Mutating a minibinder against Campylobacter jejuni MsrA

The target is the peptide methionine sulfoxide reductase MsrA of Campylobacter jejuni: MKNIVLGGGCFWCVEAVFERLKGVIDTEVGYSGGNPNPSYESVCNGDGNIEVVKINYDEKQISLLEILTLFFKIHDPTSIDKQGGDIGIQYRSIIFYENEEDKILAQNFIEEQQKIFSKKIVTKISRLQTYYKAENYHQHYFINNPNQGYCQAVIAPKLQKIQSG

The starting binder has 68 residues: NRSNLTPRDDEMLVEALELQREMLQEAYEDGDEQRMAGVVQMVKELLEAYENGDPEEVKFLYYISLKR

This is the structural model for those sequences.
Amino acid sequence: MKNIVLGGGCFWCVEAVFERLKGVIDTEVGYSGGNPNPSYESVCNGDGNIEVVKINYDEKQISLLEILTLFFKIHDPTSIDKQGGDIGIQYRSIIFYENEEDKILAQNFIEEQQKIFSKKIVTKISRLQTYYKAENYHQHYFINNPNQGYCQAVIAPKLQKIQSG
Amino acid sequence: NRSNLTPRDDEMLVEALELQREMLQEAYEDGDEQRMAGVVQMVKELLEAYENGDPEEVKFLYYISLKR
Repeated sequence: MKNIVLGGGCFWCVEAVFERLKGVIDTEVGYSGGNPNPSYESVCNGDGNIEVVKINYDEKQISLLEILTLFFKIHDPTSIDKQGGDIGIQYRSIIFYENEEDKILAQNFIEEQQKIFSKKIVTKISRLQTYYKAENYHQHYFINNPNQGYCQAVIAPKLQKIQSG
Repeated sequence: NRSNLTPRDDEMLVEALELQREMLQEAYEDGDEQRMAGVVQMVKELLEAYENGDPEEVKFLYYISLKR
């Protein structure tokens, strides 16, 4: 079992995608990269933290390469500090690695992906420092709140697009 | 129980509703019925939080509205 921590816009959106994948054992939403002891409010007000998803996966069933490939399909890795209408540092495209092997794989992945993208990929690759689990009500938000307005307006359409493609 | 709401809570509500109005206009122009329904649901949730005098829910929905 391995972990990778990814930021690519609203962490409810990113978690909703990955929590359904075969080989993904668990997902958790959180914050990393900014001031210590973040809250949802402090992050929304720009404390430097990035909304992230910690993905626990079985490398025998799904590879990090497959995870990163899907990750690049579900957000815009060429967008500086925003994803669609979500503007702010907390929505930055970023890969937080824990070991050298994963760092090298992520670097090589981005190099290959740049051949596909006409705009420069701005995804950061950073060593994971302190990871803070987000408040419990954020966890598995889409599954727990499927009828909430944001879930219907933003998350559900994103999931439908992935399923059709 | 609107006595629990501050002037700042009222400002957050108004800002959130304006953001939802903008999203509704965009969804309408795109012909996106699913997005429109989601925005309508957000407006219902905002108004319900306001009617109930729930400042934490107003603040939460305000931050959600910023996500656009």

The binder meets the site with two helices. Helix 2 lies along the target's Q148, G149, A153 and P157. Helix 3 covers a patch of target aromatics (W12, Y40, Y137, Y141 and Y150) bordered by E41, N45 and E51. Every structure and outcome here is computed rather than measured, with binding predicted from how a model scores the interface. Each design is made from, and compared with, the best one so far, called the parent. Mutations are always in the binder.

The first design combines G38->L in helix 2 with L66->T in helix 3. G38 grazes the target's G149, Q152 and A153, and L66 grazes its D86. The predicted effect is strongly negative, and the model finds no convincing way to seat the binder. Leucine may be too bulky where the helix passes so close to the target, but this pair cannot separate the two mutations.

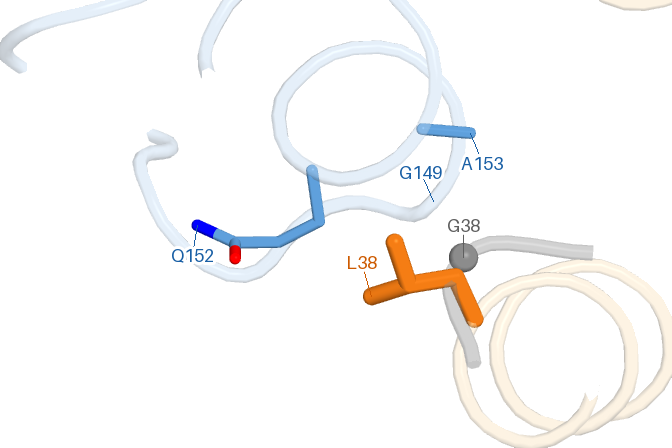
G38->L near target G149, Q152 and A153, with the old side chain in gray, the new one in orange and target residues in blue. Throughout, dashed lines are the polar contacts of just the one model drawn; the text follows the consensus of the predictions, so the two can differ.

L66->F, on its own, puts a ring in place of the leucine that brushes target D86. Predicted affinity falls. F66 finds no lasting partner, and packing is lost between binder E45 and target Q148 and between binder I64 and target Y150. The rigid ring may shift the binder while adding nothing itself.

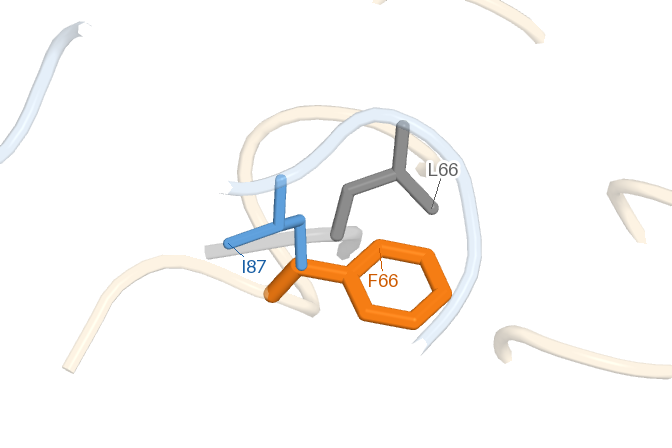
L66->F beside target I87.

Next, L61->A and K67->R are made together in helix 3. L61 only skims target Q148. K67 packs against the target's C10, W12, Y40 and Y150, hydrogen-bonds to Y40 and forms a salt bridge with E51. The result is a predicted loss, with no reliable placement of the binder. Arginine keeps the charge, but its broad tip may suit this pocket less well; the alanine could also contribute.

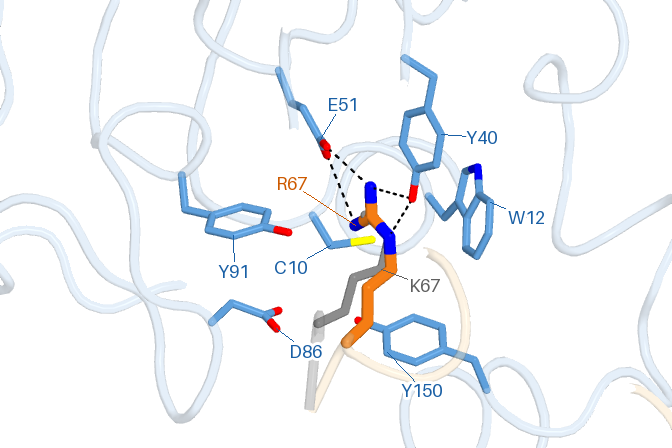
K67->R among target C10, W12, Y40, E51 and Y150.

M42->P replaces a helix 2 methionine that rests on target G149. It is predicted to impair binding severely, and the binding mode becomes uncertain. Proline lacks the backbone NH that a helix needs, so it probably distorts this stretch as well as removing the methionine's packing.

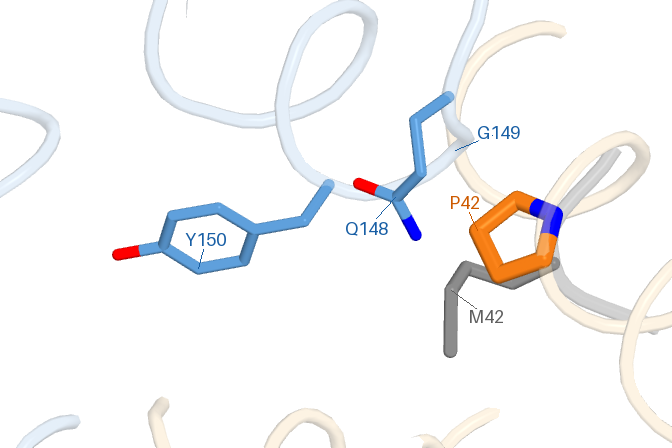
M42->P, laid onto the earlier design's pose, near target Q148, G149 and Y150.

The following design pairs F60->L with K67->L. F60 sits against the target's W12, Y40, Y137 and Y141, while K67 reaches past the rings to target E51. This design is far inferior by the score and yields no trustworthy complex. Leucine offers neither a broad aromatic face nor a charge, and either loss could account for the result.

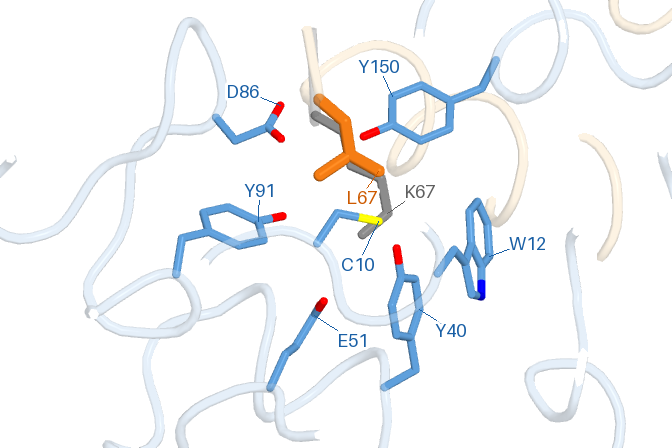
K67->L with target C10, W12, Y40, E51 and Y150.

K59->E is now combined with K67->R. K59 lies at the edge of contact with target E41, and K67 holds the salt bridge to target E51. Predicted affinity drops. R67 reproduces the lysine's contacts, but E59 puts a negative charge near target E41, and binder Q34 leaves target P157. Repulsion is a plausible cause, although arginine is present in both this loss and an earlier one.

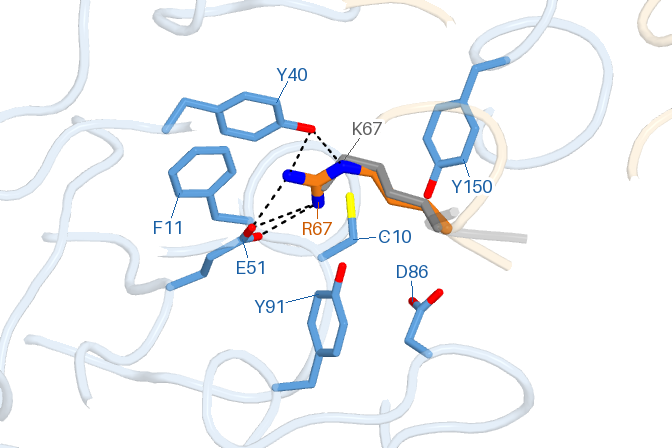
K67->R surrounded by target C10, F11, Y40, E51 and Y150.

G38->L is then made alone, at the glycine that lightly touches the target's G149, Q152 and A153. There is a large predicted loss, again without a credible docked structure. This mutation is therefore enough to explain the first design's result. The likely reason is that glycine lets helix 2 approach more closely than a leucine allows.

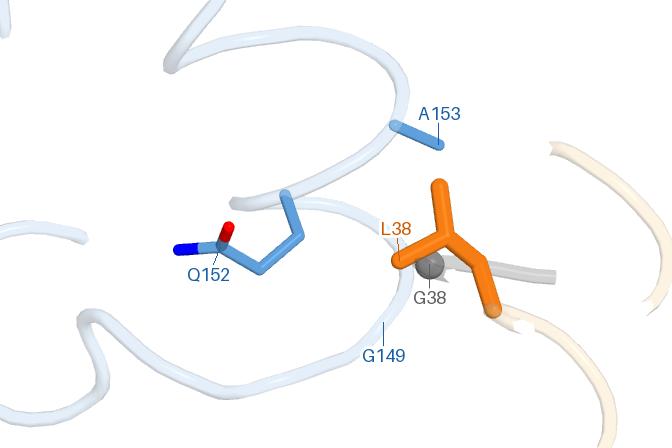
G38->L facing target G149, Q152 and A153.

D32->S changes a loop residue just before helix 2 that has no stable contact with the target. The predicted effect is positive, and this design becomes the parent. S32 makes no contact either, but binder M42 now packs on target Y150, while binder R35 eases off target A153. The loop may let helix 2 settle a little differently.

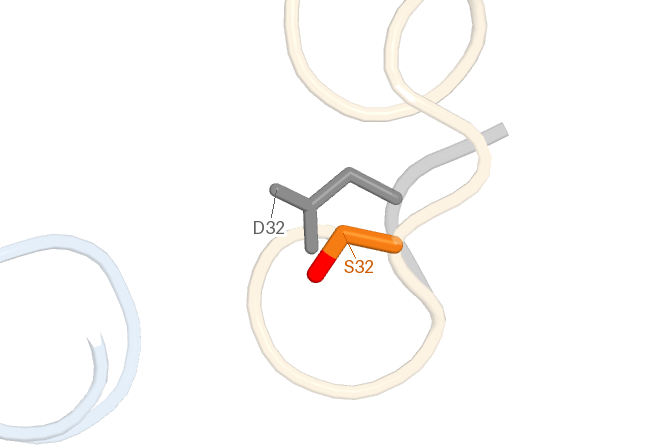
D32->S, with no target residue close enough to draw.

D30->E lengthens an acidic side chain in helix 1, also clear of the target. Predicted affinity is essentially unchanged, so the parent stays. E30 remains out of contact. Binder R35 gains a hydrogen bond to the backbone of target A153 and binder M42 loses target Y150, changes that may offset each other.

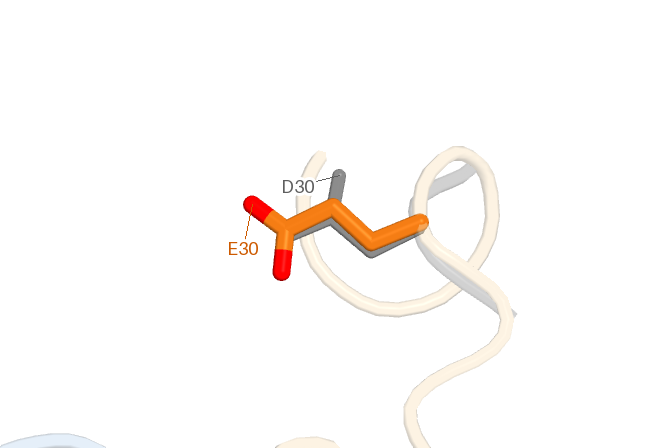
D30->E, with no target residue in drawing range.

R35->F and E45->S both alter helix 2. R35 skims the target's A153 and P157. E45 packs against target Q148 and hydrogen-bonds to it and to the backbone of target G149. Predicted affinity falls steeply, and no dependable binding mode emerges. Serine is probably too short to make the glutamate's bonds, though the phenylalanine may share the blame.

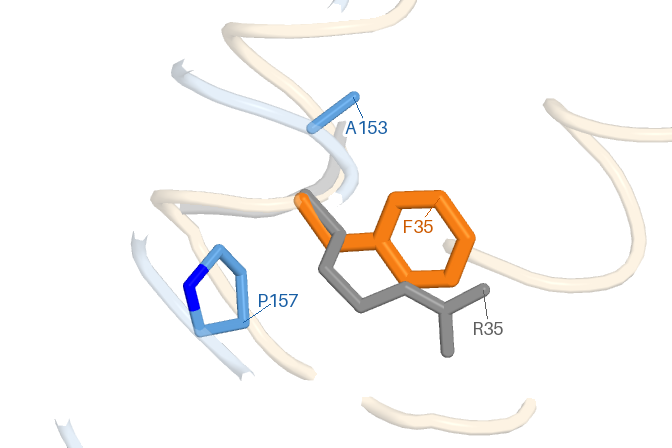
R35->F, laid onto the earlier design's pose, by target A153 and P157.

L61->N makes a polar residue of the helix 3 leucine that grazes target Q148. It is predicted to improve binding and is carried forward. N61 has no persistent partner, and a hydrogen bond from binder Q34 to target Q160 disappears, so the contacts do not explain the gain. Leucine is evidently not required here.

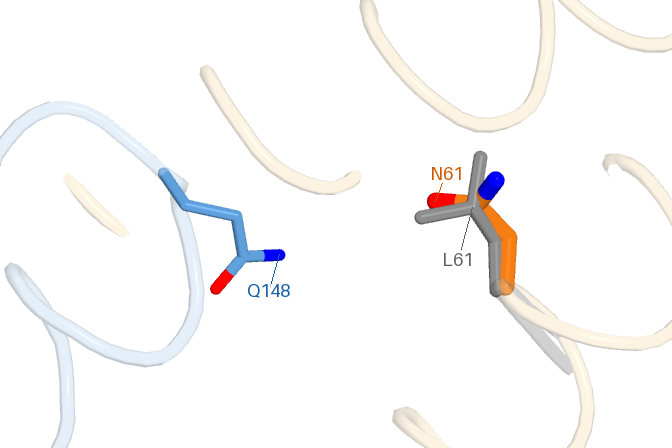
L61->N near target Q148.

I64->E introduces a charge where isoleucine packs between the target's W12 and Y150. The predicted effect is sharply negative. E64 keeps W12 and hydrogen-bonds to the target's Y141 and Q148, but loses Y150; binder K67 gains packing on target Y40. The new bonds probably cannot repay the cost of stripping water from a carboxylate among aromatic rings.

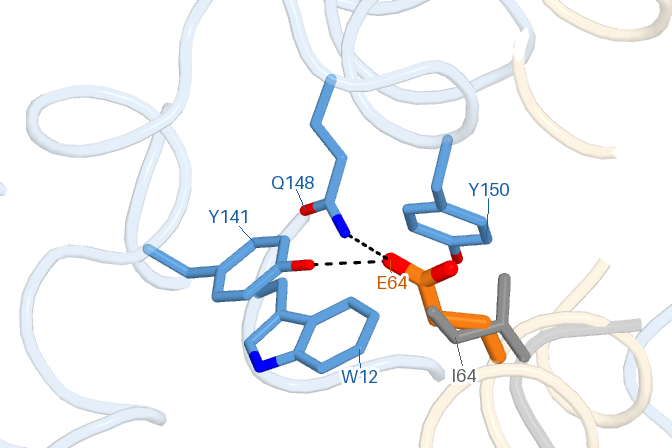
I64->E amid target W12, Y141, Q148 and Y150.

R35->I replaces an arginine that, in the current parent, leans on target P157. The two designs are about level by the score, and the parent is kept. I35 packs on both A153 and P157 of the target. This edge position seems to need no positive charge, and the extra nonpolar contact brings no clear benefit.

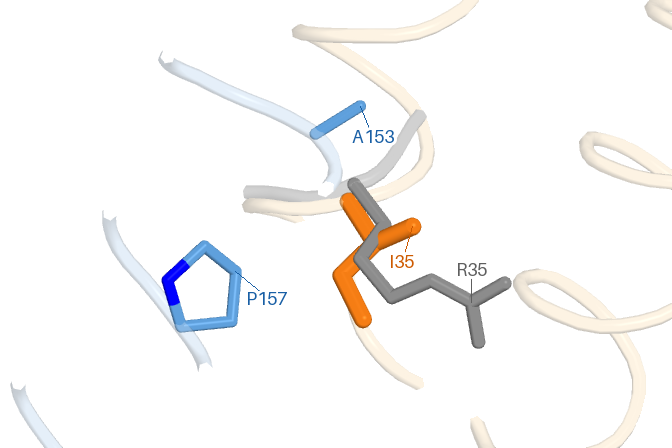
R35->I against target A153 and P157.

S3->E, in the N-terminal loop, comes with I64->V. S3 is out of contact, whereas I64 lies against the target's W12 and Y150. Predicted affinity rises, making this the new parent. V64 keeps both aromatic partners, E3 gains none, and binder E45 loses its hydrogen bond to target Q148. The smaller nonpolar side chain may fit more comfortably, but neither mutation can be credited alone.

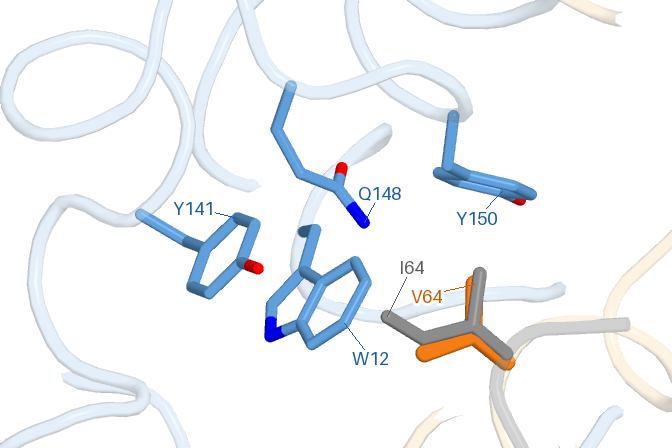
I64->V with target W12, Y141, Q148 and Y150.

L66->Q changes a leucine that now brushes the target's D86, I87 and Y91. The predicted effect is neutral, and the mutation is not retained. Q66 still skims D86 and Y91. This position appears peripheral, accepting a flexible polar side chain more readily than the earlier phenylalanine.

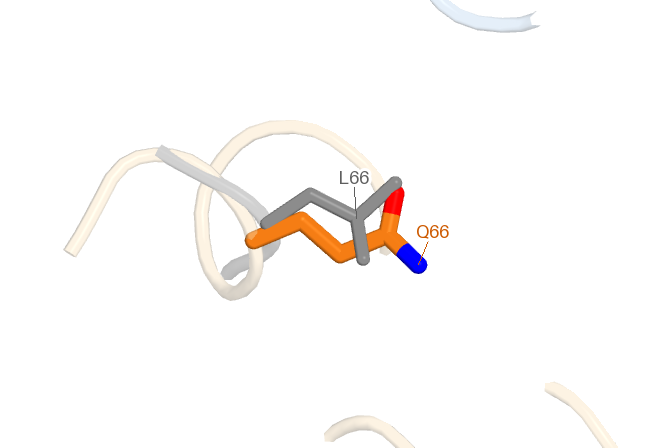
L66->Q, with no target residue near enough to show.

K67->Y replaces the lysine that packs on the target's C10, W12, Y40, Y91 and Y150, hydrogen-bonds to Y40 and pairs with E51. A large predicted loss follows. Y67 keeps all that packing and hydrogen-bonds to both Y40 and E51, and binder E45 regains its bond to target Q148. The salt bridge is gone, however, suggesting that a neutral ring cannot stand in for a slim, positive side chain here.

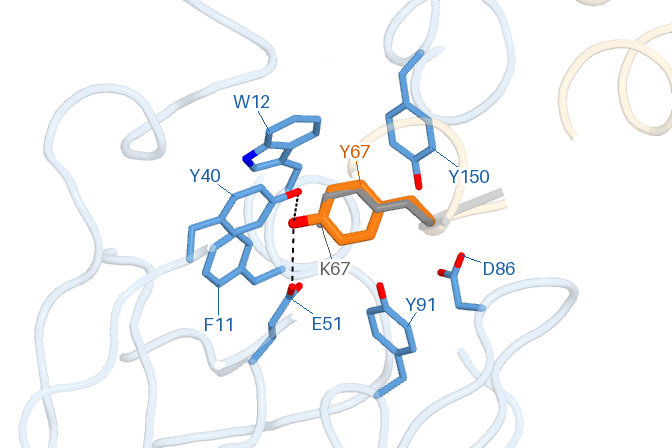
K67->Y among target W12, Y40, E51, Y91 and Y150.

L19->K and Q20->M change neighbors in helix 1, neither of which holds a contact with the target. The design is superior by the score and replaces the parent. The new side chains also stay out of contact, while binder E45 recovers its hydrogen bond to target Q148. Any benefit is probably indirect, perhaps through the binder's own fold, and cannot be assigned to one mutation.

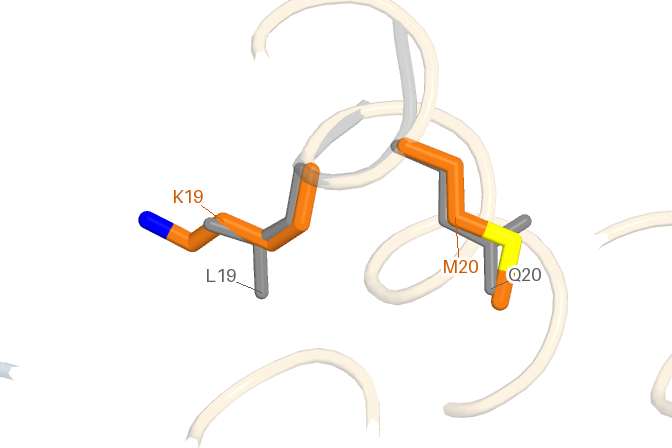
L19->K and Q20->M, with no target residue close enough to draw.

This last design is the best overall, with a confidently modelled interface and predicted binding far better than at the start. It carries S3->E, L19->K, Q20->M, D32->S, L61->N and I64->V: NRENLTPRDDEMLVEALEKMREMLQEAYEDGSEQRMAGVVQMVKELLEAYENGDPEEVKFNYYVSLKR

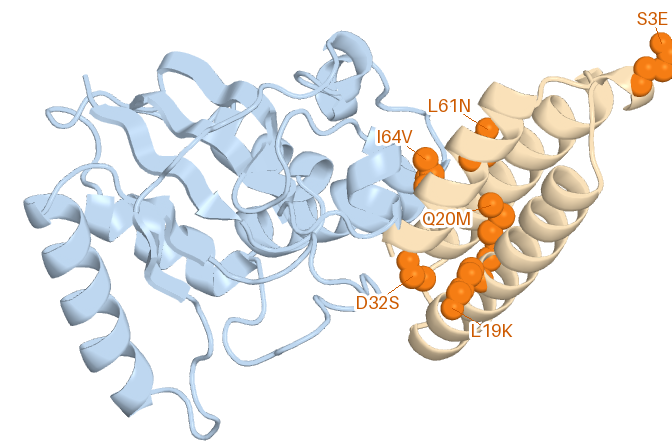
The final complex, with the target in pale blue, the binder in pale orange and side chains that differ from the start as orange spheres.

Against this target, the predictions favor a helix 3 that combines nonpolar packing with well-placed positive charges. Binder F60 covers the target's W12, Y40, Y137 and Y141, though it was never changed alone. Binder Y63, never mutated, packs on the target's Y40, E41 and C44 and hydrogen-bonds to its N45. Position 64 suits a compact nonpolar residue such as valine between target W12 and Y150. Lysine is preferred at 67, reaching target E51, and binder K59 forms a salt bridge with target E41 in the final design.

On helix 2, the predictions favor glycine at 38, methionine at 42 against target G149 and Y150, and glutamate at 45 bonding to target Q148 and G149. Binder Q34 and Q41 add packing on target P157 and G149, respectively. They argue against bulk at 38, proline at 42, an acid at 64, a ring at 66, an uncharged residue at 67 and probably an acid at 59. The predicted gains all come from designs that preserve the chemistry of these core contacts, and most of their mutations lie at the rim of the interface or away from it.